Student: How does a nanobody grip a surface where hydrophobic side chains lie among charged ones? The target is UPF0102 protein AAur_2443.

Target sequence: MVVMRAKDLLGRSGEALAADFLENQGMRIVDRNWRCPDGEIDIVAIDGDTLVVAEVKTRKSLDYGHPFEAVDAAKLARLHRLSSSWCRQHQLNAPRRRIDVVSVIDNGVVEPQLEHLRGVC

Starting nanobody, numbered sequentially: QVQLVETGGGLVQAGGSLRLSCAASGSTSRIVDMGWFRQAPGKEREFVATINLATGKTYYADSVKGRFTISRDNGKNMVYLQMHSLKPEDTAIYYCAAEGLTLRLDRNSFDYWGQGTQVTVSS

Folding the sequences together gives this model.
């Protein structure tokens, strides 16, 4: 799990903060807010030879729940299916794929905080 | 395949402004980055500016920061270069370039190039 203090990112939307964070980790952002009949993908990125689908969760509360605990098997299966649909539409052969989660905690009082879980599946 | 067409070049006096346009056609859904390069006679082609089409994030060569602005339309088919405070050293052929979707480590390699448009800045 990777945590980044977002003091230099104050005032941006949660998805924009997540995209900037992933890019700073060396990933190339190739799509955002992609939609198809089966659902949507928040961020599509490339990390080396790996296609990454990143789910962004934005929270305004300082609630100390576990932001990554709620990615259930059905959601993961859906995200994998969506990644295949994305690749098919963009004619990209991506044999290595990963699902990431980025949690953005922004209570409006302090700088937003980002947590990044690589490869939740 | 992708085709890129530049417009908007011309002759302008030092201190003046121009706006260049680049229209992309063909398989544009595979384009991830677009940008501008320039080449003066007898010199190497040099980077001017790029924009990531997914995020809108922009990057500039130091020589043009504060004077040039790259932007895009909502459809990602048009990219613009707004040039202000032009100097004679900005005289060059300006090329639109695009980088496609790839899983290779050779990032920032532009796959598609336009034919270029001449910008001439007179003193």
């Amino acid at each position: 799990m990777v945590v980044m203090r977002a003091k230099d990112l104050l005032g941006r939307s949660g998805e924009a903060l997540a995209a900037d964070f992933l890019e700073n980790q060396g990933m190339r952002i190739v799509d955002r807010n992609w939609r198809c009949p089966d659902g949507e993908i928040d961020i599509v990125a490339i990390d080396g030879d790996t296609l990454v689908v990143a789910e962004v969760k934005t929270r305004k509360s300082l609630d100390y729940g576990h932001p990554f605990e709620a990615v259930d098997a059905a959601k993961l299966a859906r995200l994998h299916r969506l990644s295949s649909s994305w690749c098919r539409q963009h004619q990209l052969n991506a044999p290595r794929r990963r699902i990431d989660v980025v949690s953005v905690i922004d209570n409006g009082v302090v700088e937003p905080q980002l947590e990044h879980l690589r490869g939740v599946c | 395949q992708v085709q890129l067409v530049e417009t908007g070049g011309g002759l302008v006096q030092a201190g003046g402004s121009l706006r260049l346009s680049c229209a992309a056609s063909g398989s544009t859904s595979r384009i991830v980055d677009m940008g501008w390069f320039r080449q003066a006679p007898g010199k190497e082609r040099e980077f001017v500016a790029t924009i990531n089409l997914a995020t809108g994030k922009t990057y500039y060569a130091d020589s043009v920061k504060g004077r040039f602005t790259i932007s895009r339309d909502n459809g990602k088919n048009m990219v613009y270069l707004q040039m202000h405070s032009l100097k004679p050293e900005d005289t060059a052929i300006y090329y639109c370039a695009a980088e496609g979707l790839t899983l290779r480590l050779d990032r920032n390699s532009f796959d598609y190039w336009g034919q270029g448009t001449q910008v001439t800045v007179s003193s």

Tutor: It has to cover nonpolar groups without cutting charges off from water or a partner. The structures and binding effects here are all computed, not measured.

Student: What does glutamine in place of the binder's Leu101 do to binding?

Tutor: It greatly weakens predicted binding. This CDR3 leucine nestles against the target's Val30, Trp86, His90 and Leu92. With glutamine the model finds no reliable pose, probably because an amide suits this largely hydrophobic patch poorly.

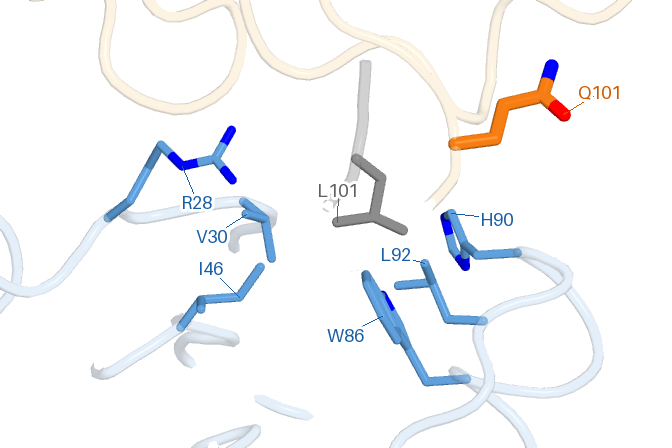
Glutamine (orange) in place of Leu101 (gray), with target Val30, Trp86, His90 and Leu92 in blue. In every panel, a dashed line is a polar contact in that particular model; the description keeps to bonds found in a majority of the models.

Student: Does methionine in place of Leu101 tighten or loosen the modelled complex?

Tutor: It loosens it. Methionine keeps target Trp86 and His90 but loses Val30 and Leu92, suggesting that shape matters as well as hydrophobicity.

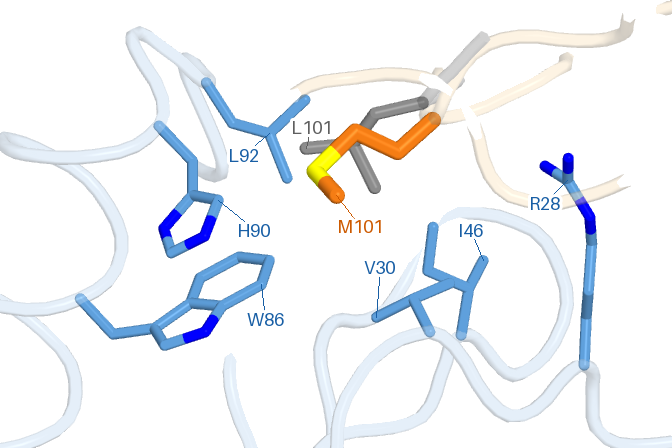
Methionine in place of Leu101, with target Val30, Trp86, His90 and Leu92.

Student: What's the predicted outcome of alanine in place of Val32, in CDR1?

Tutor: No meaningful shift. Valine rests on target Arg28 and Val30, which alanine only grazes, and binder Leu101 loses target Leu92. That packing seems dispensable here, but the starting sequence remains the working design.

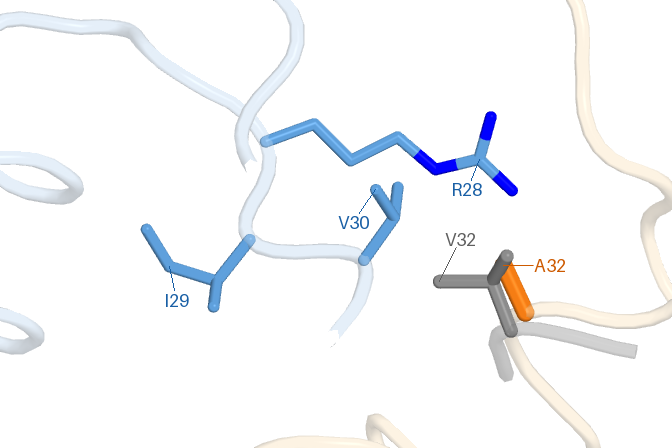
Alanine in place of Val32, with target Arg28 and Val30.

Student: What does phenylalanine in place of Ser29, also in CDR1, do to binding?

Tutor: It strengthens predicted binding and joins the working design. Serine hardly reaches target His90, whereas the ring lies against His90 and Gln91. The added packing apparently outweighs a lost salt bridge between binder Glu99 and target Arg28.

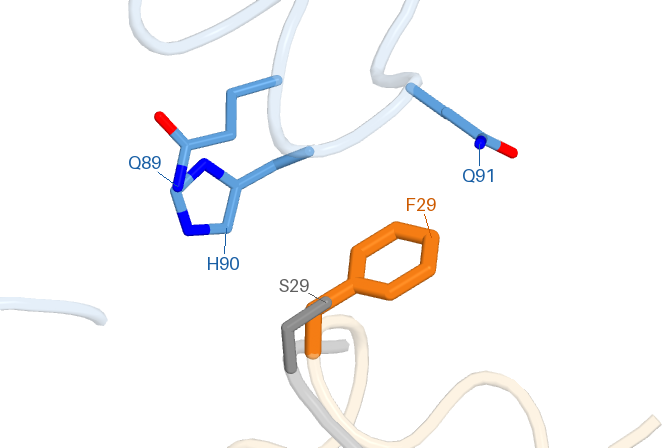
Phenylalanine in place of Ser29, with target His90 and Gln91.

Student: Does glutamine in place of Val32 tighten or loosen the modelled complex?

Tutor: It loosens it greatly. Glutamine keeps target Val30, but target Arg28 loses both this packing and its hydrogen bond to binder Gly100's backbone. Since alanine is tolerated, the trouble is probably added length or polarity.

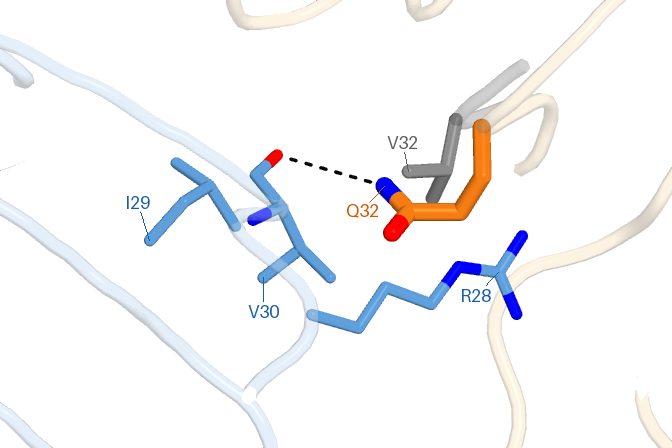
Glutamine in place of Val32, with target Arg28 and Val30.

Student: What's the predicted outcome of isoleucine in place of Leu105, in CDR3?

Tutor: Little change, so leucine stays. Leucine touches target Gly48, while isoleucine finds no lasting partner. Perhaps in compensation, target Arg28 regains its bridge to binder Glu99 and is no longer near the like charge of binder Arg107.

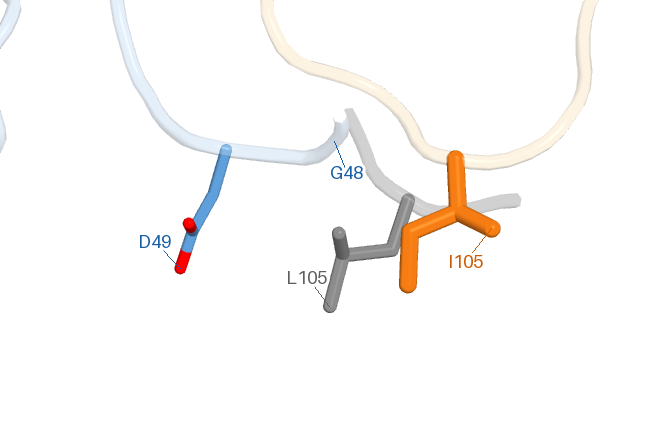
Isoleucine in place of Leu105, with target Gly48 and Asp49.

Student: What does phenylalanine in place of neighbouring Arg104 do to binding?

Tutor: It strengthens predicted binding and is kept. Arginine has no stable contact, but phenylalanine lies against target Gly48 and Asp49, with a backbone-to-backbone hydrogen bond to Gly48. Glycine leaves the backbone exposed, which may suit a flat ring. Binder Leu105 shifts from Gly48 to target Arg28 and Ile46, and Arg28 trades its contacts with binder Val32 and Gly100 for the Glu99 bridge.

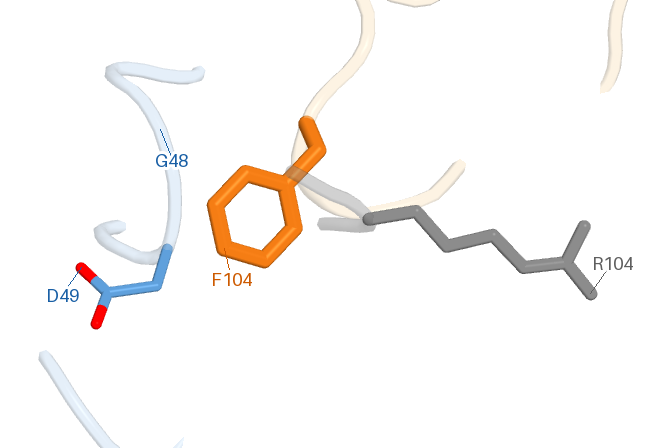
Phenylalanine in place of Arg104, with target Gly48 and Asp49.

Student: Does valine in place of Leu101 tighten or loosen the modelled complex?

Tutor: It loosens it sharply. Valine retains target Trp86 and Leu92 but seems too short to reach Val30. The binder also loses Glu99's salt bridge and hydrogen bonds from Arg30 to target Gln91 and from Phe104 to target Gly48.

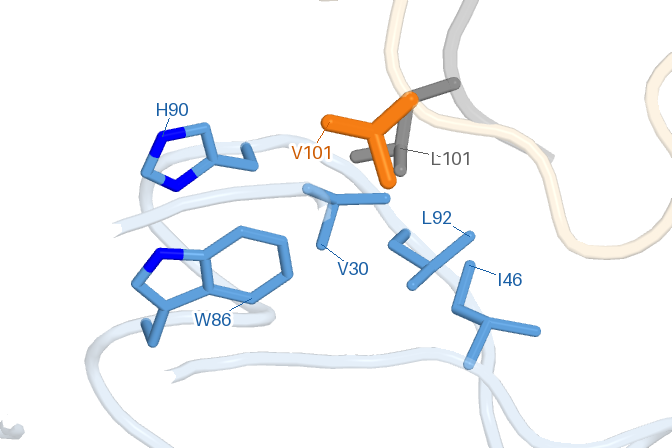
Valine in place of Leu101, with target Val30, Trp86 and Leu92.

Student: What's the predicted outcome of histidine in place of Leu103, in CDR3?

Tutor: A large reduction in binding. Leucine sits against target Ile46, Asp49 and Ala94. Histidine settles nowhere, perhaps being too polar or differently shaped, and binder Phe104 lets go of target Gly48.

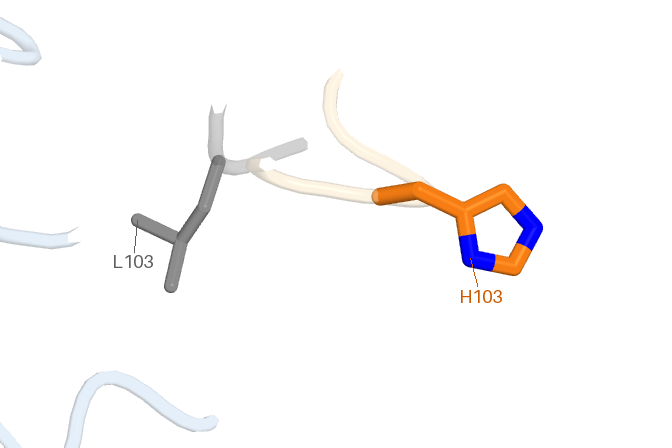
Histidine in place of Leu103, with the old binder overlaid on the new pose and no target residue close enough to draw.

Student: What does glycine in place of Asn108 do to binding?

Tutor: Nothing notable; predicted binding holds steady, and asparagine stays. Neither residue engages the target consistently from this CDR3 position.

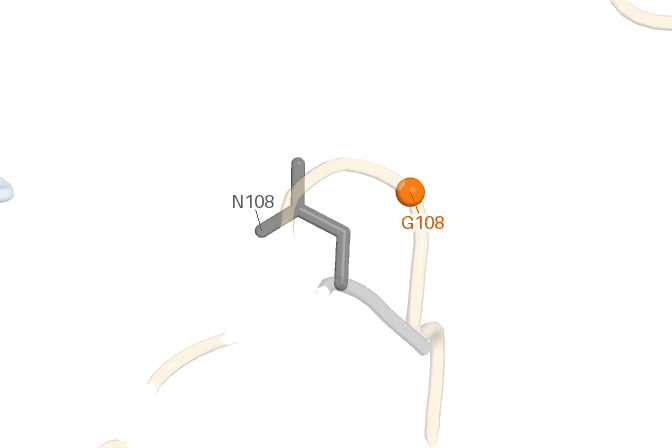
Glycine in place of Asn108, with the old binder overlaid on the new pose and no target residue close enough to draw.

Student: Does serine in place of Thr55, in CDR2, tighten or loosen the modelled complex?

Tutor: Neither, so threonine stays. Both touch target Ile29, and serine adds a hydrogen bond to target Glu23. Binder Lys57, however, exchanges its Glu23 salt bridge for packing there and a hydrogen bond to target Asn24, so the changes may cancel.

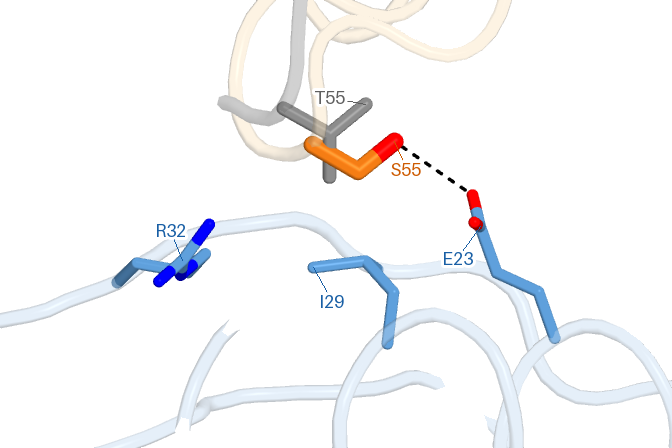
Serine in place of Thr55, with target Glu23 and Ile29.

Student: What's the predicted outcome of leucine in place of Arg30, in CDR1?

Tutor: Much weaker binding. Arginine hydrogen-bonds to the backbone of target His90 and Gln91. Leucine's side chain cannot do that and only brushes His90. Binder Phe104 also loses target Gly48 and Asp49.

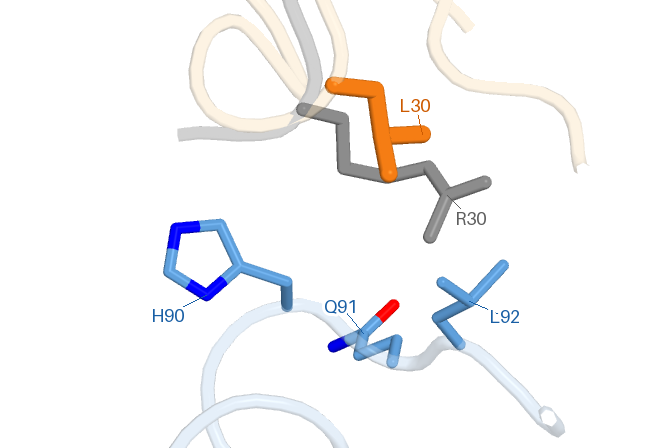
Leucine in place of Arg30, with target His90 and Gln91.

Student: What does isoleucine in place of Glu99, in CDR3, do to binding?

Tutor: It strengthens predicted binding and enters the working design. Glutamate forms a salt bridge with target Arg28, which isoleucine scarcely contacts. The contacts don't explain this gain.

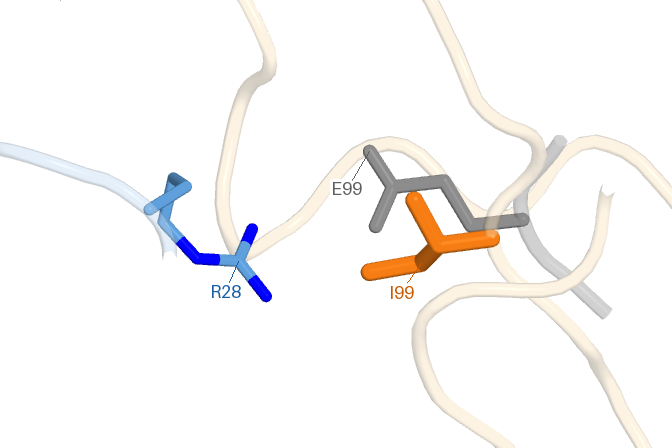
Isoleucine in place of Glu99, with target Arg28.

Student: Does serine in place of Asp33, in CDR1, tighten or loosen the modelled complex?

Tutor: It loosens it. Aspartate pairs with target Arg28, while uncharged serine holds nothing steadily. The salt bridge from binder framework Lys76 to target Asp31 also goes. Arg28 probably benefits from a countercharge here.

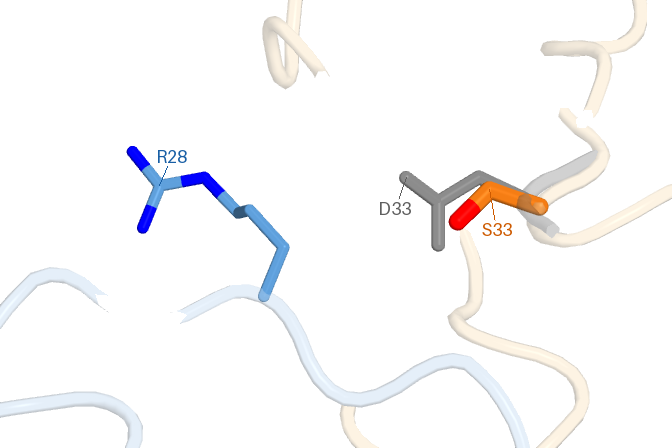
Serine in place of Asp33, with target Arg28.

Student: What's the predicted outcome of threonine in place of Leu103?

Tutor: A steep drop in binding. Leucine now touches target Ile46, Asp49, Leu92 and Ala94; the smaller, more polar threonine keeps only Leu92 and Ala94. Binder Lys76 loses its bridge and, as with histidine, Phe104 loses target Gly48, suggesting that leucine helps seat the loop.

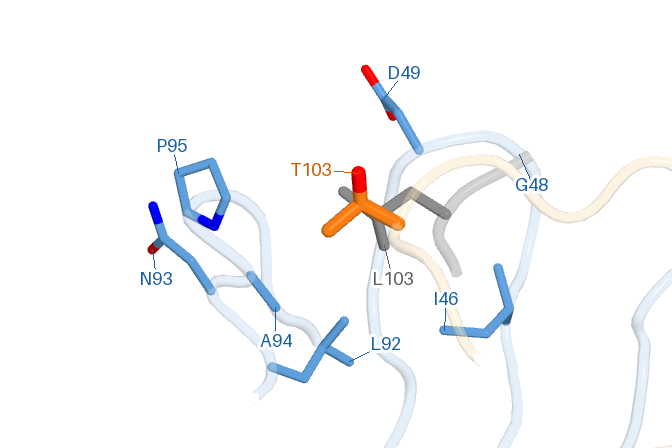
Threonine in place of Leu103, with target Ile46, Asp49, Leu92 and Ala94.

Student: What does aspartate in place of Leu105 do to binding?

Tutor: It weakens predicted binding. Aspartate stays against target Arg28 and adds a salt bridge, but loses target Ile46. The charge pair presumably doesn't repay the lost packing and the cost of shedding water.

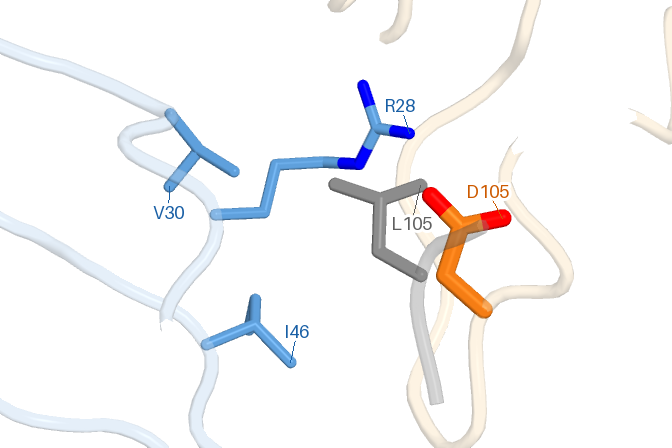
Aspartate in place of Leu105, with target Arg28 and Ile46.

Student: Does tyrosine in place of Phe29 tighten or loosen the modelled complex?

Tutor: Neither, so phenylalanine stays. Both rings cover target His90 and Gln91. Tyrosine adds a hydrogen bond to Gln91, while binder Lys76 loses target Asp31. The ring seems to be what counts.

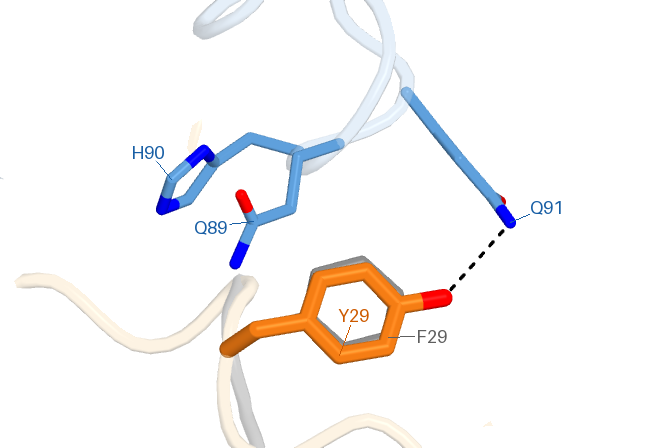
Tyrosine in place of Phe29, with target His90 and Gln91.

Student: Which design comes out best?

Tutor: The one with phenylalanine in place of both Ser29 and Arg104, and isoleucine in place of Glu99. It is predicted to bind far better than the start, with a confidently modelled interface.

Final sequence: QVQLVETGGGLVQAGGSLRLSCAASGSTFRIVDMGWFRQAPGKEREFVATINLATGKTYYADSVKGRFTISRDNGKNMVYLQMHSLKPEDTAIYYCAAIGLTLFLDRNSFDYWGQGTQVTVSS

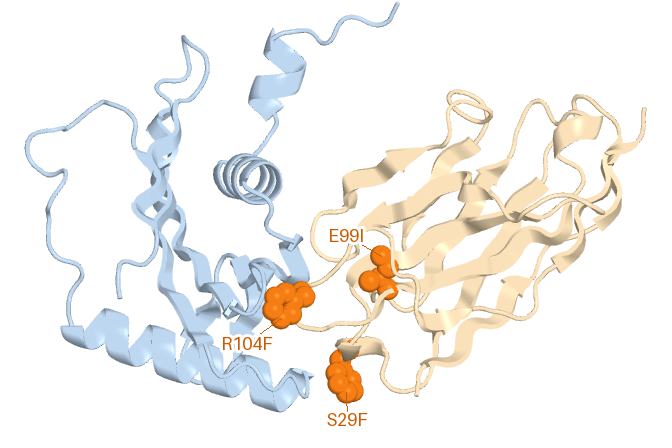
The final complex, with the target pale blue, the binder pale orange and the substituted side chains as orange spheres.

Student: So what does this target want from a binder?

Tutor: The predictions favor leucines at binder positions 101 and 103, covering target Val30, Ile46, Trp86, Leu92 and Ala94. They favor aromatic rings at 29, against target His90 and Gln91, and at 104, against target Gly48 and Asp49. Binder Arg30 supplies hydrogen bonds to the target's backbone, and binder Asp33 a countercharge for target Arg28.

They disfavor polar or reshaped side chains at binder positions 101 and 103, and a long polar one at 32. Nor does every salt bridge to target Arg28 pay: at binder positions 99 and 105, hydrophobic side chains are predicted to do better than acidic ones.